The target is a Toprim domain-containing protein from Archaea.

Target sequence: MNRKKRFEIAAVVLADARKENRDGKVILVEGKRDVRALKNLGFTGEIVQLNRGWPVDKVVVWMFEKYQMPPIVLMDWDRTGGRLQKSLQSKFQSLDVLIPDEPRRTLSKAIRPDTLCVEALNSLADYLLPLMQISDPEGGDLHPSL

Starting minibinder sequence: SVEDEDFSNLSEEDYEAITKEDDALIDLYKRYKKAKKEGDEKEIKKYKKRIKNKKGYLRKQIEKALNQ

Structure prediction before any mutation:
């Protein structure tokens, strides 16, 4: 699959996640730079970073008690991120919170040839944002925020 | 606020103790949800009480650790 088609697929997945995030679905990412990358892609809902000075189990319990909807969990696409993704899915499942493999599975498959982390989406924002506009025209307003 | 608490500067002992308690709390929630699915009223009451007590204990432990 060529790079242009892969980014079109990634943009659809990201646009759908952005719509859900705007509608109240929380996104859990690894760190602060990942949060910034999603915000640069026009995500306006709540984004929680796993690396917040807390033990992982505390983040899981806190999110379980605070939020009514299952979060989207987007750990990095490297080996460490994959293990962490599975661990988080298992912990949430113990709380009867199902974390599906999507959108991470499709996004990682589309983007891995170029990058291994959510943070790196920031460098692709100029390319991805126009493509995301197709599926999520309400999001990603490119006009300067006042 | 509770959401802004930072545990990265705690002793390794305190950090691990909090981690173990949060893991134990996840297990209590798992058992509670299993009891609810099975309709086991005794187990539902048992784990609901244990969850409440664990949360109270954990909150006090955290506050003590952060206020040293």
């Amino acid at each position: 699959m060529n790079r242009k088609k892969r980014f079109e697929i990634a943009a659809v997945v990201l646009a759908d996640a952005r719509k859900e995030n705007r509608d109240g679905k929380v996104i859990l990412v690894e760190g602060k730079r990942d949060v910034r990358a999603l915000k640069n892609l026009g995500f306006t809902g709540e984004i929680v970073q796993l690396n917040r000075g807390w033990p992982v189990d505390k983040v899981v319990v806190w999110m379980f008690e605070k939020y009514q909807m299952p979060p989207i969990v987007l750990m990095d696409w490297d080996r460490t991120g994959g293990r962490l993704q599975k661990s988080l899915q298992s912990k949430f499942q113990s709380l009867d919170v199902l974390i599906p493999d999507e959108p991470r599975r499709t996004l990682s498959k589309a983007i891995r040839p170029d990058t291994l982390c959510v943070e790196a989406l920031n460098s692709l924002a100029d390319y991805l944002l126009p493509l995301m506009q197709i599926s999520d025209p309400e999001g990603g307003d490119l006009h300067p925020s006042l | 606020s509770v959401e802004d608490e930072d545990f990265s500067n705690l002793s390794e002992e305190d950090y691990e103790a909090i981690t173990k308690e949060d893991d134990a709390l996840i297990d209590l929630y798992k058992r509670y949800k299993k009891a609810k699915k099975e309709g086991d009223e005794k187990e539902i009451k048992k784990y609901k009480k244990r969850i409440k007590n664990k949360k109270g204990y954990l909150r006090k432990q955290i506050e003590k650790a952060l206020n040293q």

Every structure and every effect on binding described here is a computational prediction, with nothing measured.

What happens with serine in place of the binder's Glu3? This loop residue forms a salt bridge with the target's Lys66, rests against Trp62, and hydrogen-bonds through its backbone to Arg52. The candidate is predicted to bind far worse and has no reliable placement on the target. Serine is short and uncharged, so it probably cannot stand in for glutamate at Lys66.

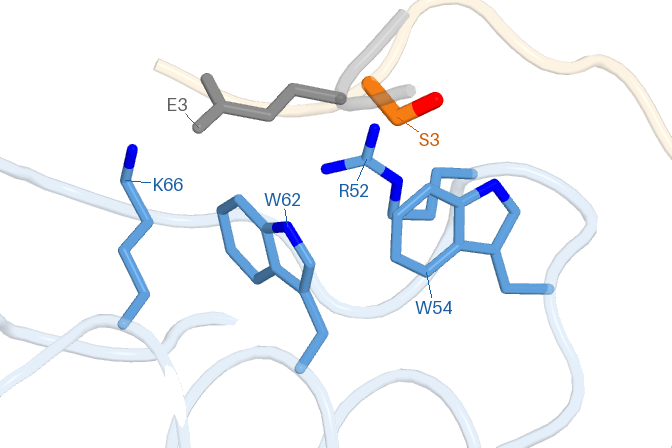
Serine (orange) in place of Glu3 (gray), with the target's Arg52, Trp62 and Lys66 in blue. Only one of the repeated predictions is pictured each time, with dashes for its possible hydrogen bonds; the discussion ignores those that don't recur across predictions.

How does valine do in place of Tyr29? From the binder's first helix, the tyrosine lies against the target's Phe64 and Leu95 and hydrogen-bonds to Glu65. The substitution is predicted to weaken binding greatly, leaving the complex uncertain. Valine is hydrophobic, but it has no hydroxyl for Glu65 and likely falls short of the surface the ring covers.

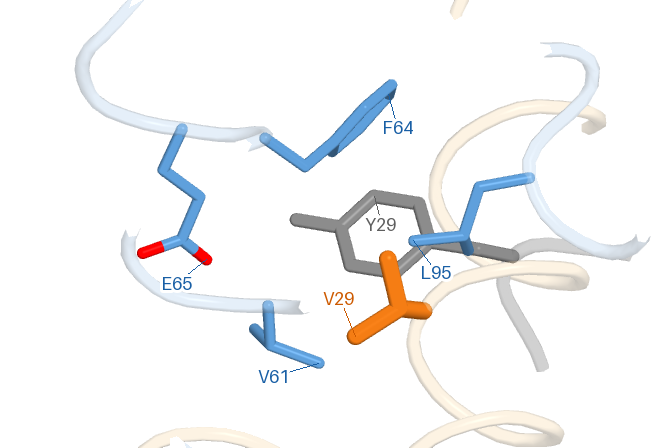
Valine in place of Tyr29, near the target's Phe64, Glu65 and Leu95.

What about glutamine in place of Lys33? A turn farther along the helix, this lysine touches the target's Phe64, Leu95 and Asp96. The candidate is predicted to bind better and becomes the parent sequence, the design on which further substitutions are made. Gln33 hydrogen-bonds to the backbone of Leu95, which may anchor this end of the helix more precisely. Elsewhere, the binder's Glu3 loses its packing against Lys66 but keeps the salt bridge.

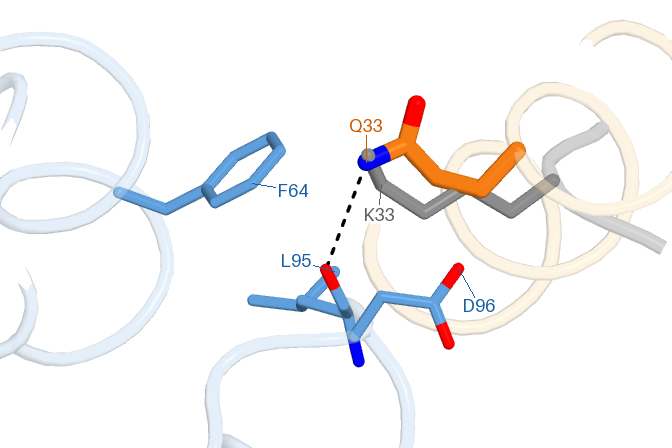
Glutamine in place of Lys33, with the target's Phe64, Leu95 and Asp96.

What does valine do in place of Asp22? The aspartate sits in the first helix, against the target's Asp57 and Lys58. The change is predicted to be strongly deleterious, and no dependable binding mode emerges. A branched, nonpolar side chain may be a poor neighbor for these charged residues, and valine is also ill suited to helices.

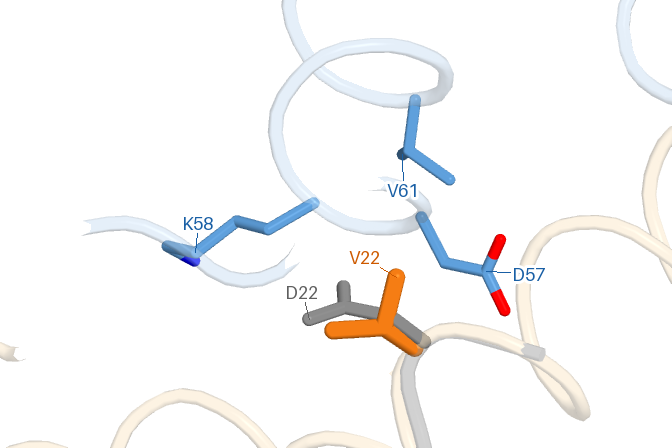
Valine in place of Asp22, overlaid on the parent's pose beside the target's Asp57 and Lys58.

And arginine in place of the neighboring Asp23? This aspartate holds its negative charge close to that of the target's Asp57. The substitution is predicted to strengthen binding, and it joins Gln33 in the parent sequence. Arg23 forms a salt bridge with Asp57. It also comes near the target's positive Lys91, but relieving the repulsion between the acids appears to outweigh that cost.

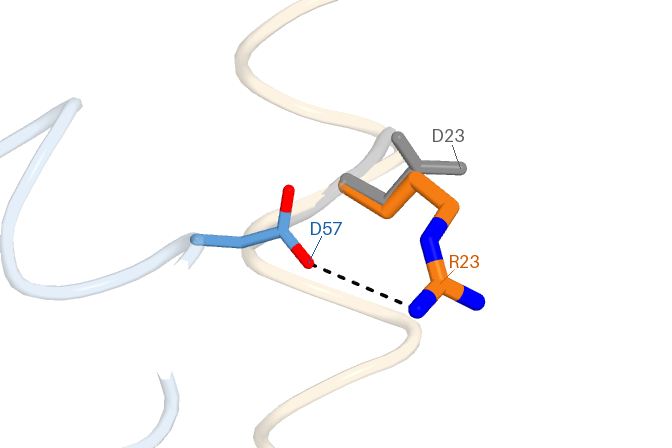
Arginine in place of Asp23, with the target's Asp57.

How does tryptophan fare in place of Tyr29? In the current parent, the tyrosine contacts the target's Phe64, Glu65 and Leu95, with a hydrogen bond to Glu65. This candidate is predicted to bind much worse, and its position on the target is unclear. An aromatic ring alone seems insufficient, perhaps because the site needs tyrosine's particular shape and hydroxyl.

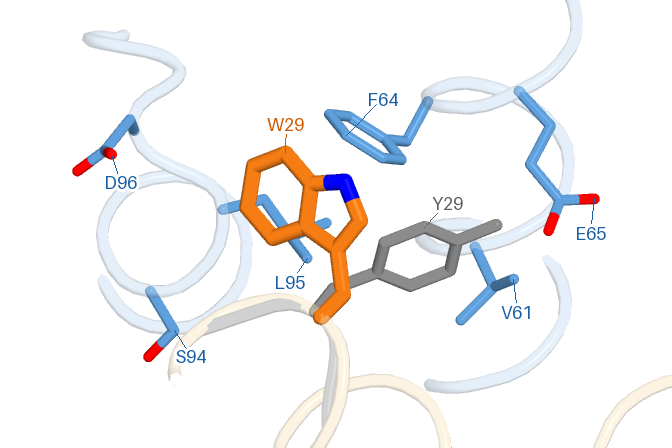
Tryptophan in place of Tyr29, overlaid on the parent's pose by the target's Phe64, Glu65 and Leu95.

What follows from phenylalanine in place of Tyr15? Early in the first helix, this tyrosine leans on the target's Pro55. The substitution is predicted to weaken binding sharply, with no trustworthy arrangement of the complex. Only a hydroxyl is removed, so the parent's ring contact does not explain the loss. In the starting design, however, Tyr15 hydrogen-bonds to the backbone of the target's Trp54, suggesting a role for that group.

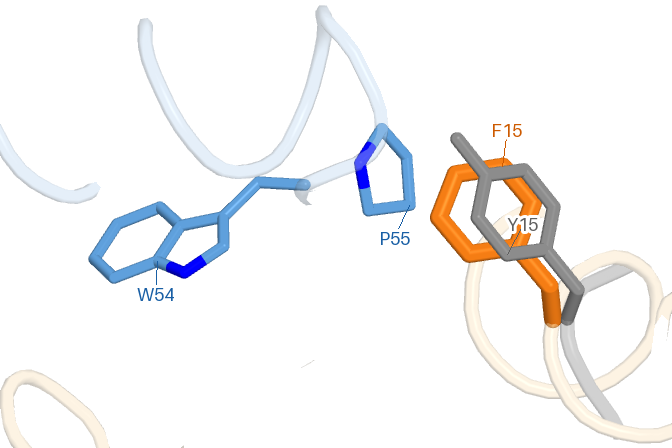
Phenylalanine in place of Tyr15, overlaid on the parent's pose next to the target's Trp54 and Pro55.

What if histidine goes in place of Glu3? The glutamate still pairs with the target's Lys66, touches Trp62 and makes its backbone hydrogen bond to Arg52. The effect is predicted to be highly deleterious. His3 gives up those contacts and settles against the target's Trp54, while the binder's Arg23 gains packing against Asp57. Without a negative charge, the loop probably loses its tether to Lys66.

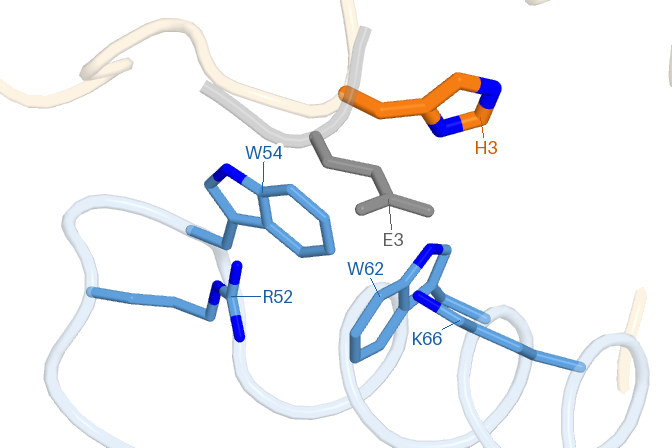
Histidine in place of Glu3, among the target's Arg52, Trp54, Trp62 and Lys66.

How does the loop respond to tryptophan in place of Phe7? The phenylalanine nestles against the target's Trp54, Pro55 and Lys58, and shares a backbone hydrogen bond with Gly53. The candidate is predicted to bind worse. Trp7 keeps the packing but loses the Gly53 bond. The binder's Glu3 also lets go of Arg52 and Lys66, and its Glu5 loses a backbone hydrogen bond to Trp54. Despite some new packing elsewhere, the larger ring seems to push the loop out of position.

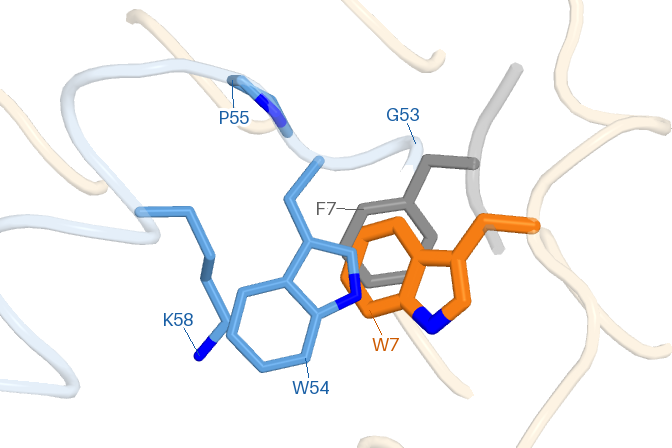
Tryptophan in place of Phe7, with the target's Gly53, Trp54, Pro55 and Lys58.

What comes of glutamine in place of Glu3, the residue that meets the target's Arg52, Trp62 and Lys66? Binding is predicted to be far weaker. Gln3 preserves the Arg52 and Trp62 contacts, and the binder's Val2 and Arg23 gain some packing, but the Lys66 salt bridge is gone. Glutamine is nearly the same size as glutamate, so this points to charge as the feature that serine and histidine also lack.

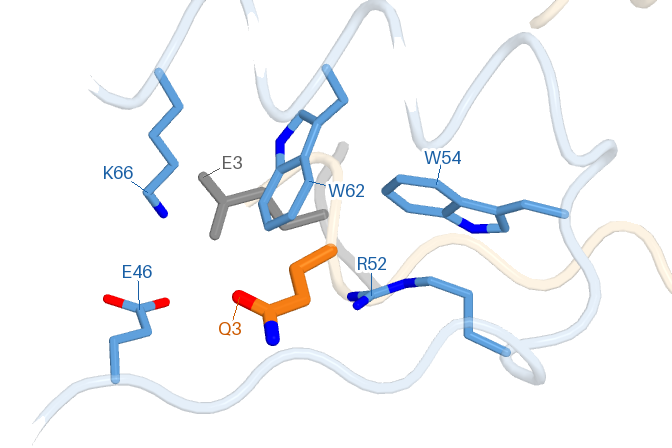
Glutamine in place of Glu3, near the target's Arg52, Trp62 and Lys66.

What is the effect of leucine in place of Ile26? Midway along the first helix, the isoleucine touches the target's Asp57, Val61 and Leu95. The substitution is predicted to be beneficial and enters the parent sequence. Leu26 has the same partners, but other contacts shift. The binder's Glu5 gains a salt bridge to Lys58, its Tyr15 bonds to the Gly53 backbone as its Phe7 lets go, and its Tyr29 trades Leu95 for Val61. Its Arg23 also no longer sits close to Lys91. Leucine's different branching may let the helix seat more comfortably.

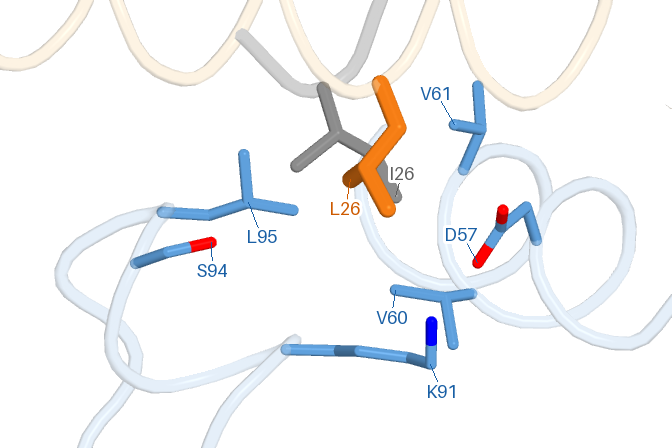
Leucine in place of Ile26, with the target's Asp57, Val61 and Leu95.

In this new parent, what does phenylalanine do in place of Tyr15? The tyrosine now hydrogen-bonds to the backbone of the target's Gly53 and Trp54 while resting on Pro55. Again the candidate is predicted to bind far worse, and it cannot be placed with confidence. Phenylalanine cannot make those hydrogen bonds, which strengthens the case for the hydroxyl.

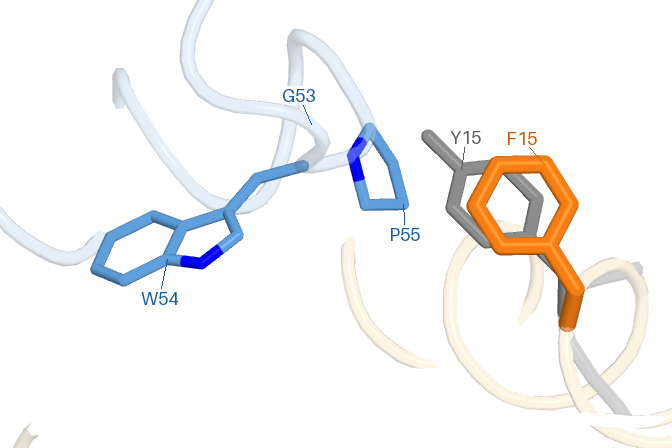
Phenylalanine in place of Tyr15, overlaid on the parent's pose by the target's Gly53, Trp54 and Pro55.

How about glycine in place of Leu25, a first-helix residue that lies against the target's Val61? A large loss of binding is predicted, with no well-defined complex. Glycine removes the hydrophobic side chain and tends to loosen helices, and either effect could be responsible.

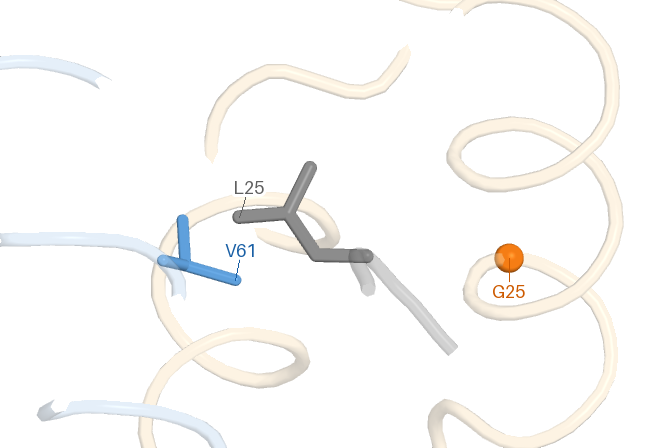
Glycine in place of Leu25, overlaid on the parent's pose beside the target's Val61.

What happens with arginine in place of Tyr15, which touches the target's Pro55 and bonds to the backbone of Gly53 and Trp54? The substitution is predicted to weaken binding. Arg15 finds no lasting partner, and the binder's Glu3 loses its usual contacts. New backbone hydrogen bonds, from Glu3 to the target's Lys58 and from the binder's Phe7 to Gly53, do not compensate. A flexible chain probably cannot hold a polar group in position as tyrosine's ring does.

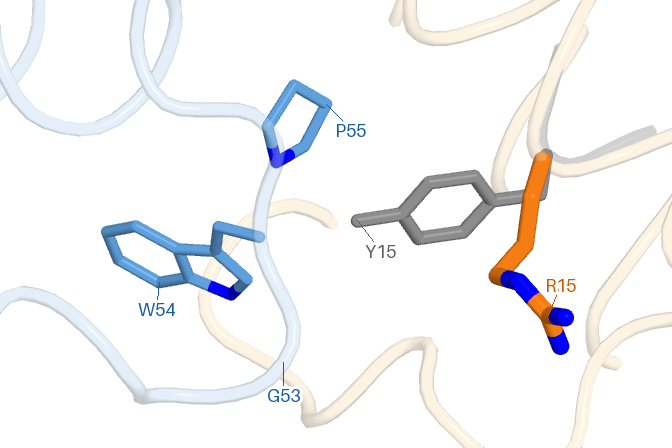
Arginine in place of Tyr15, with the target's Gly53, Trp54 and Pro55.

And arginine in place of Tyr29? Here the tyrosine covers the target's Val61, Phe64 and Glu65 and hydrogen-bonds to the last. The change is predicted to be severely deleterious, leaving the binder's placement unresolved. Arginine could in principle pair with Glu65, but like valine and tryptophan it apparently fails to reproduce tyrosine's combination of packing and hydrogen bonding.

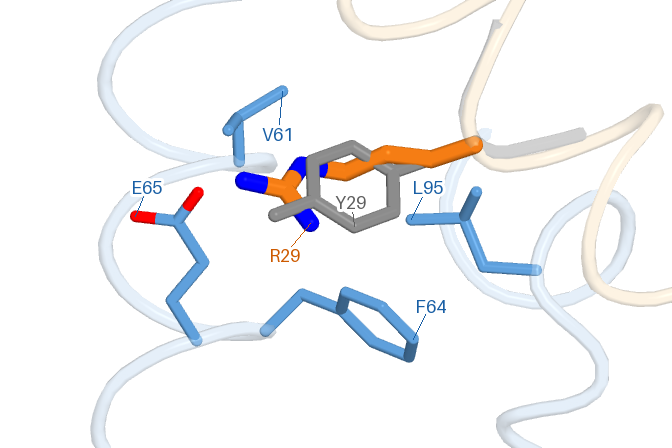
Arginine in place of Tyr29, overlaid on the parent's pose near the target's Val61, Phe64 and Glu65.

How does tyrosine do in place of Arg23, the salt-bridge partner of the target's Asp57? It is predicted to be roughly neutral, so the parent keeps arginine. Tyr23 only grazes Asp57. The earlier gain at this position may therefore owe more to removing aspartate's negative charge than to forming a salt bridge.

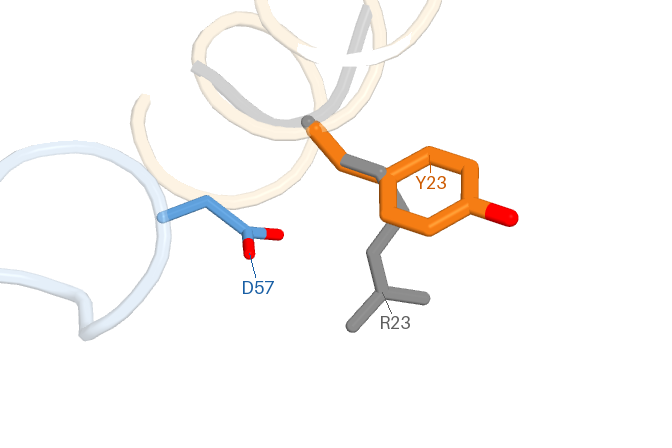
Tyrosine in place of Arg23, next to the target's Asp57.

What if glutamate goes in place of Leu26, which sits against the target's Asp57, Val61 and Leu95? The candidate is predicted to bind much worse and yields no convincing complex. The likely problem is a negative charge pressed against hydrophobic side chains, with the like-charged Asp57 close by.

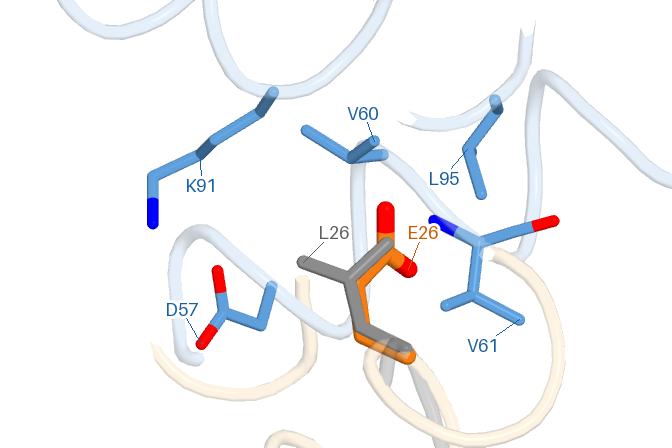
Glutamate in place of Leu26, overlaid on the parent's pose among the target's Asp57, Val61 and Leu95.

What comes of arginine in place of Lys30, a first-helix residue touching the target's Ser94? Predicted binding is about the same, and lysine stays. Arg30 also rests on Ser94, so either long, positive side chain seems to serve.

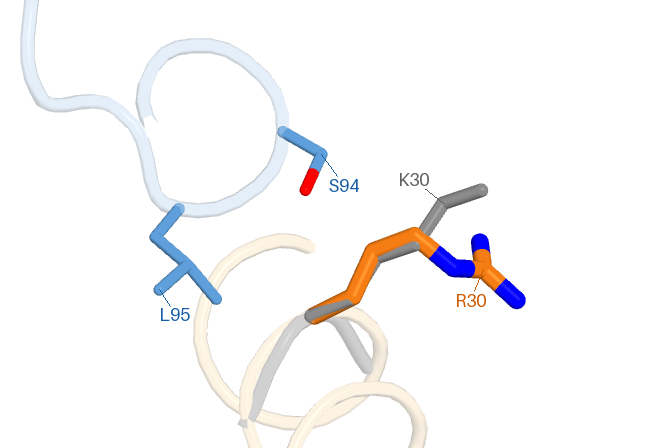
Arginine in place of Lys30, with the target's Ser94 and Leu95.

How does glutamine fare in place of Thr19, which meets the target's Pro55 from the first helix? The substitution is predicted to be about neutral and is not carried forward. Gln19 keeps the Pro55 contact, while the binder's Tyr15 gains packing against Trp54 and loses its hydrogen bond to Gly53. These shifts may cancel out.

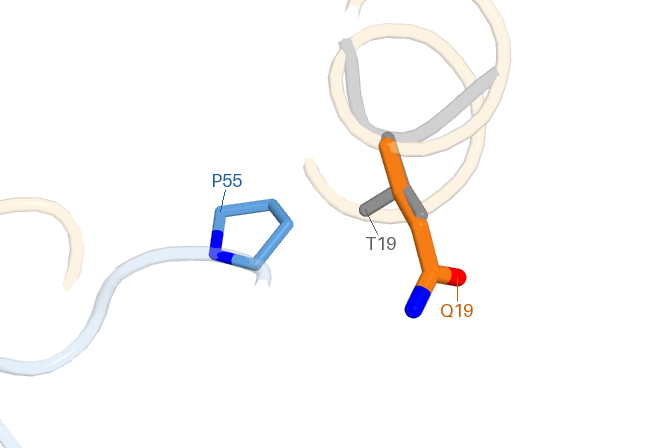
Glutamine in place of Thr19, beside the target's Pro55.

The best design carries arginine in place of Asp23, leucine in place of Ile26 and glutamine in place of Lys33. It is predicted to bind far better than the starting design, with a confidently modelled interface.

Final sequence: SVEDEDFSNLSEEDYEAITKEDRALLDLYKRYQKAKKEGDEKEIKKYKKRIKNKKGYLRKQIEKALNQ

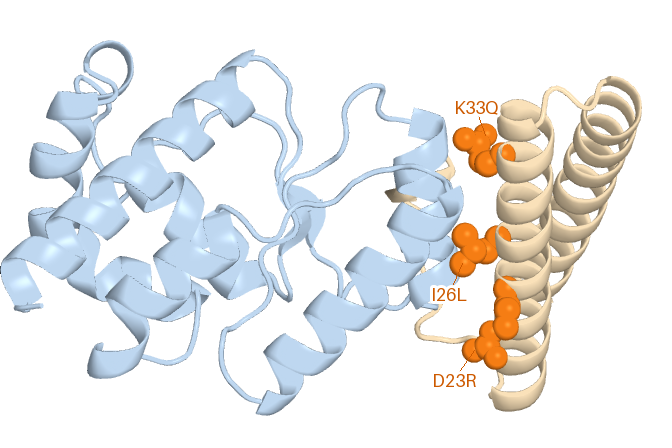
The final complex, with the target in pale blue, the binder in pale orange and the side chains that differ from the start as orange spheres.

Against this target, the predictions favor a binder that grips with both a loop and a helix. In the loop, they favor glutamate at position 3 to pair with the target's Lys66, and phenylalanine over the bulkier tryptophan at 7. In the helix, they favor tyrosine at 15, to reach the target's Gly53 and Trp54 backbone, and at 29, to cover Val61 and Phe64 while bonding to Glu65. Leucines at 25 and 26 suit the hydrophobic surface around the target's Val61, aspartate is preferred to valine at 22, and glutamine at 33 offers a hydrogen bond to the target's Leu95 backbone.

Other binder positions look more forgiving: 19 accepts threonine or glutamine, 23 arginine or tyrosine, and 30 lysine or arginine. The predictions argue against a negative charge at 23 or 26, glycine at 25, losing the charge at 3, and replacing either interface tyrosine, even with another aromatic residue.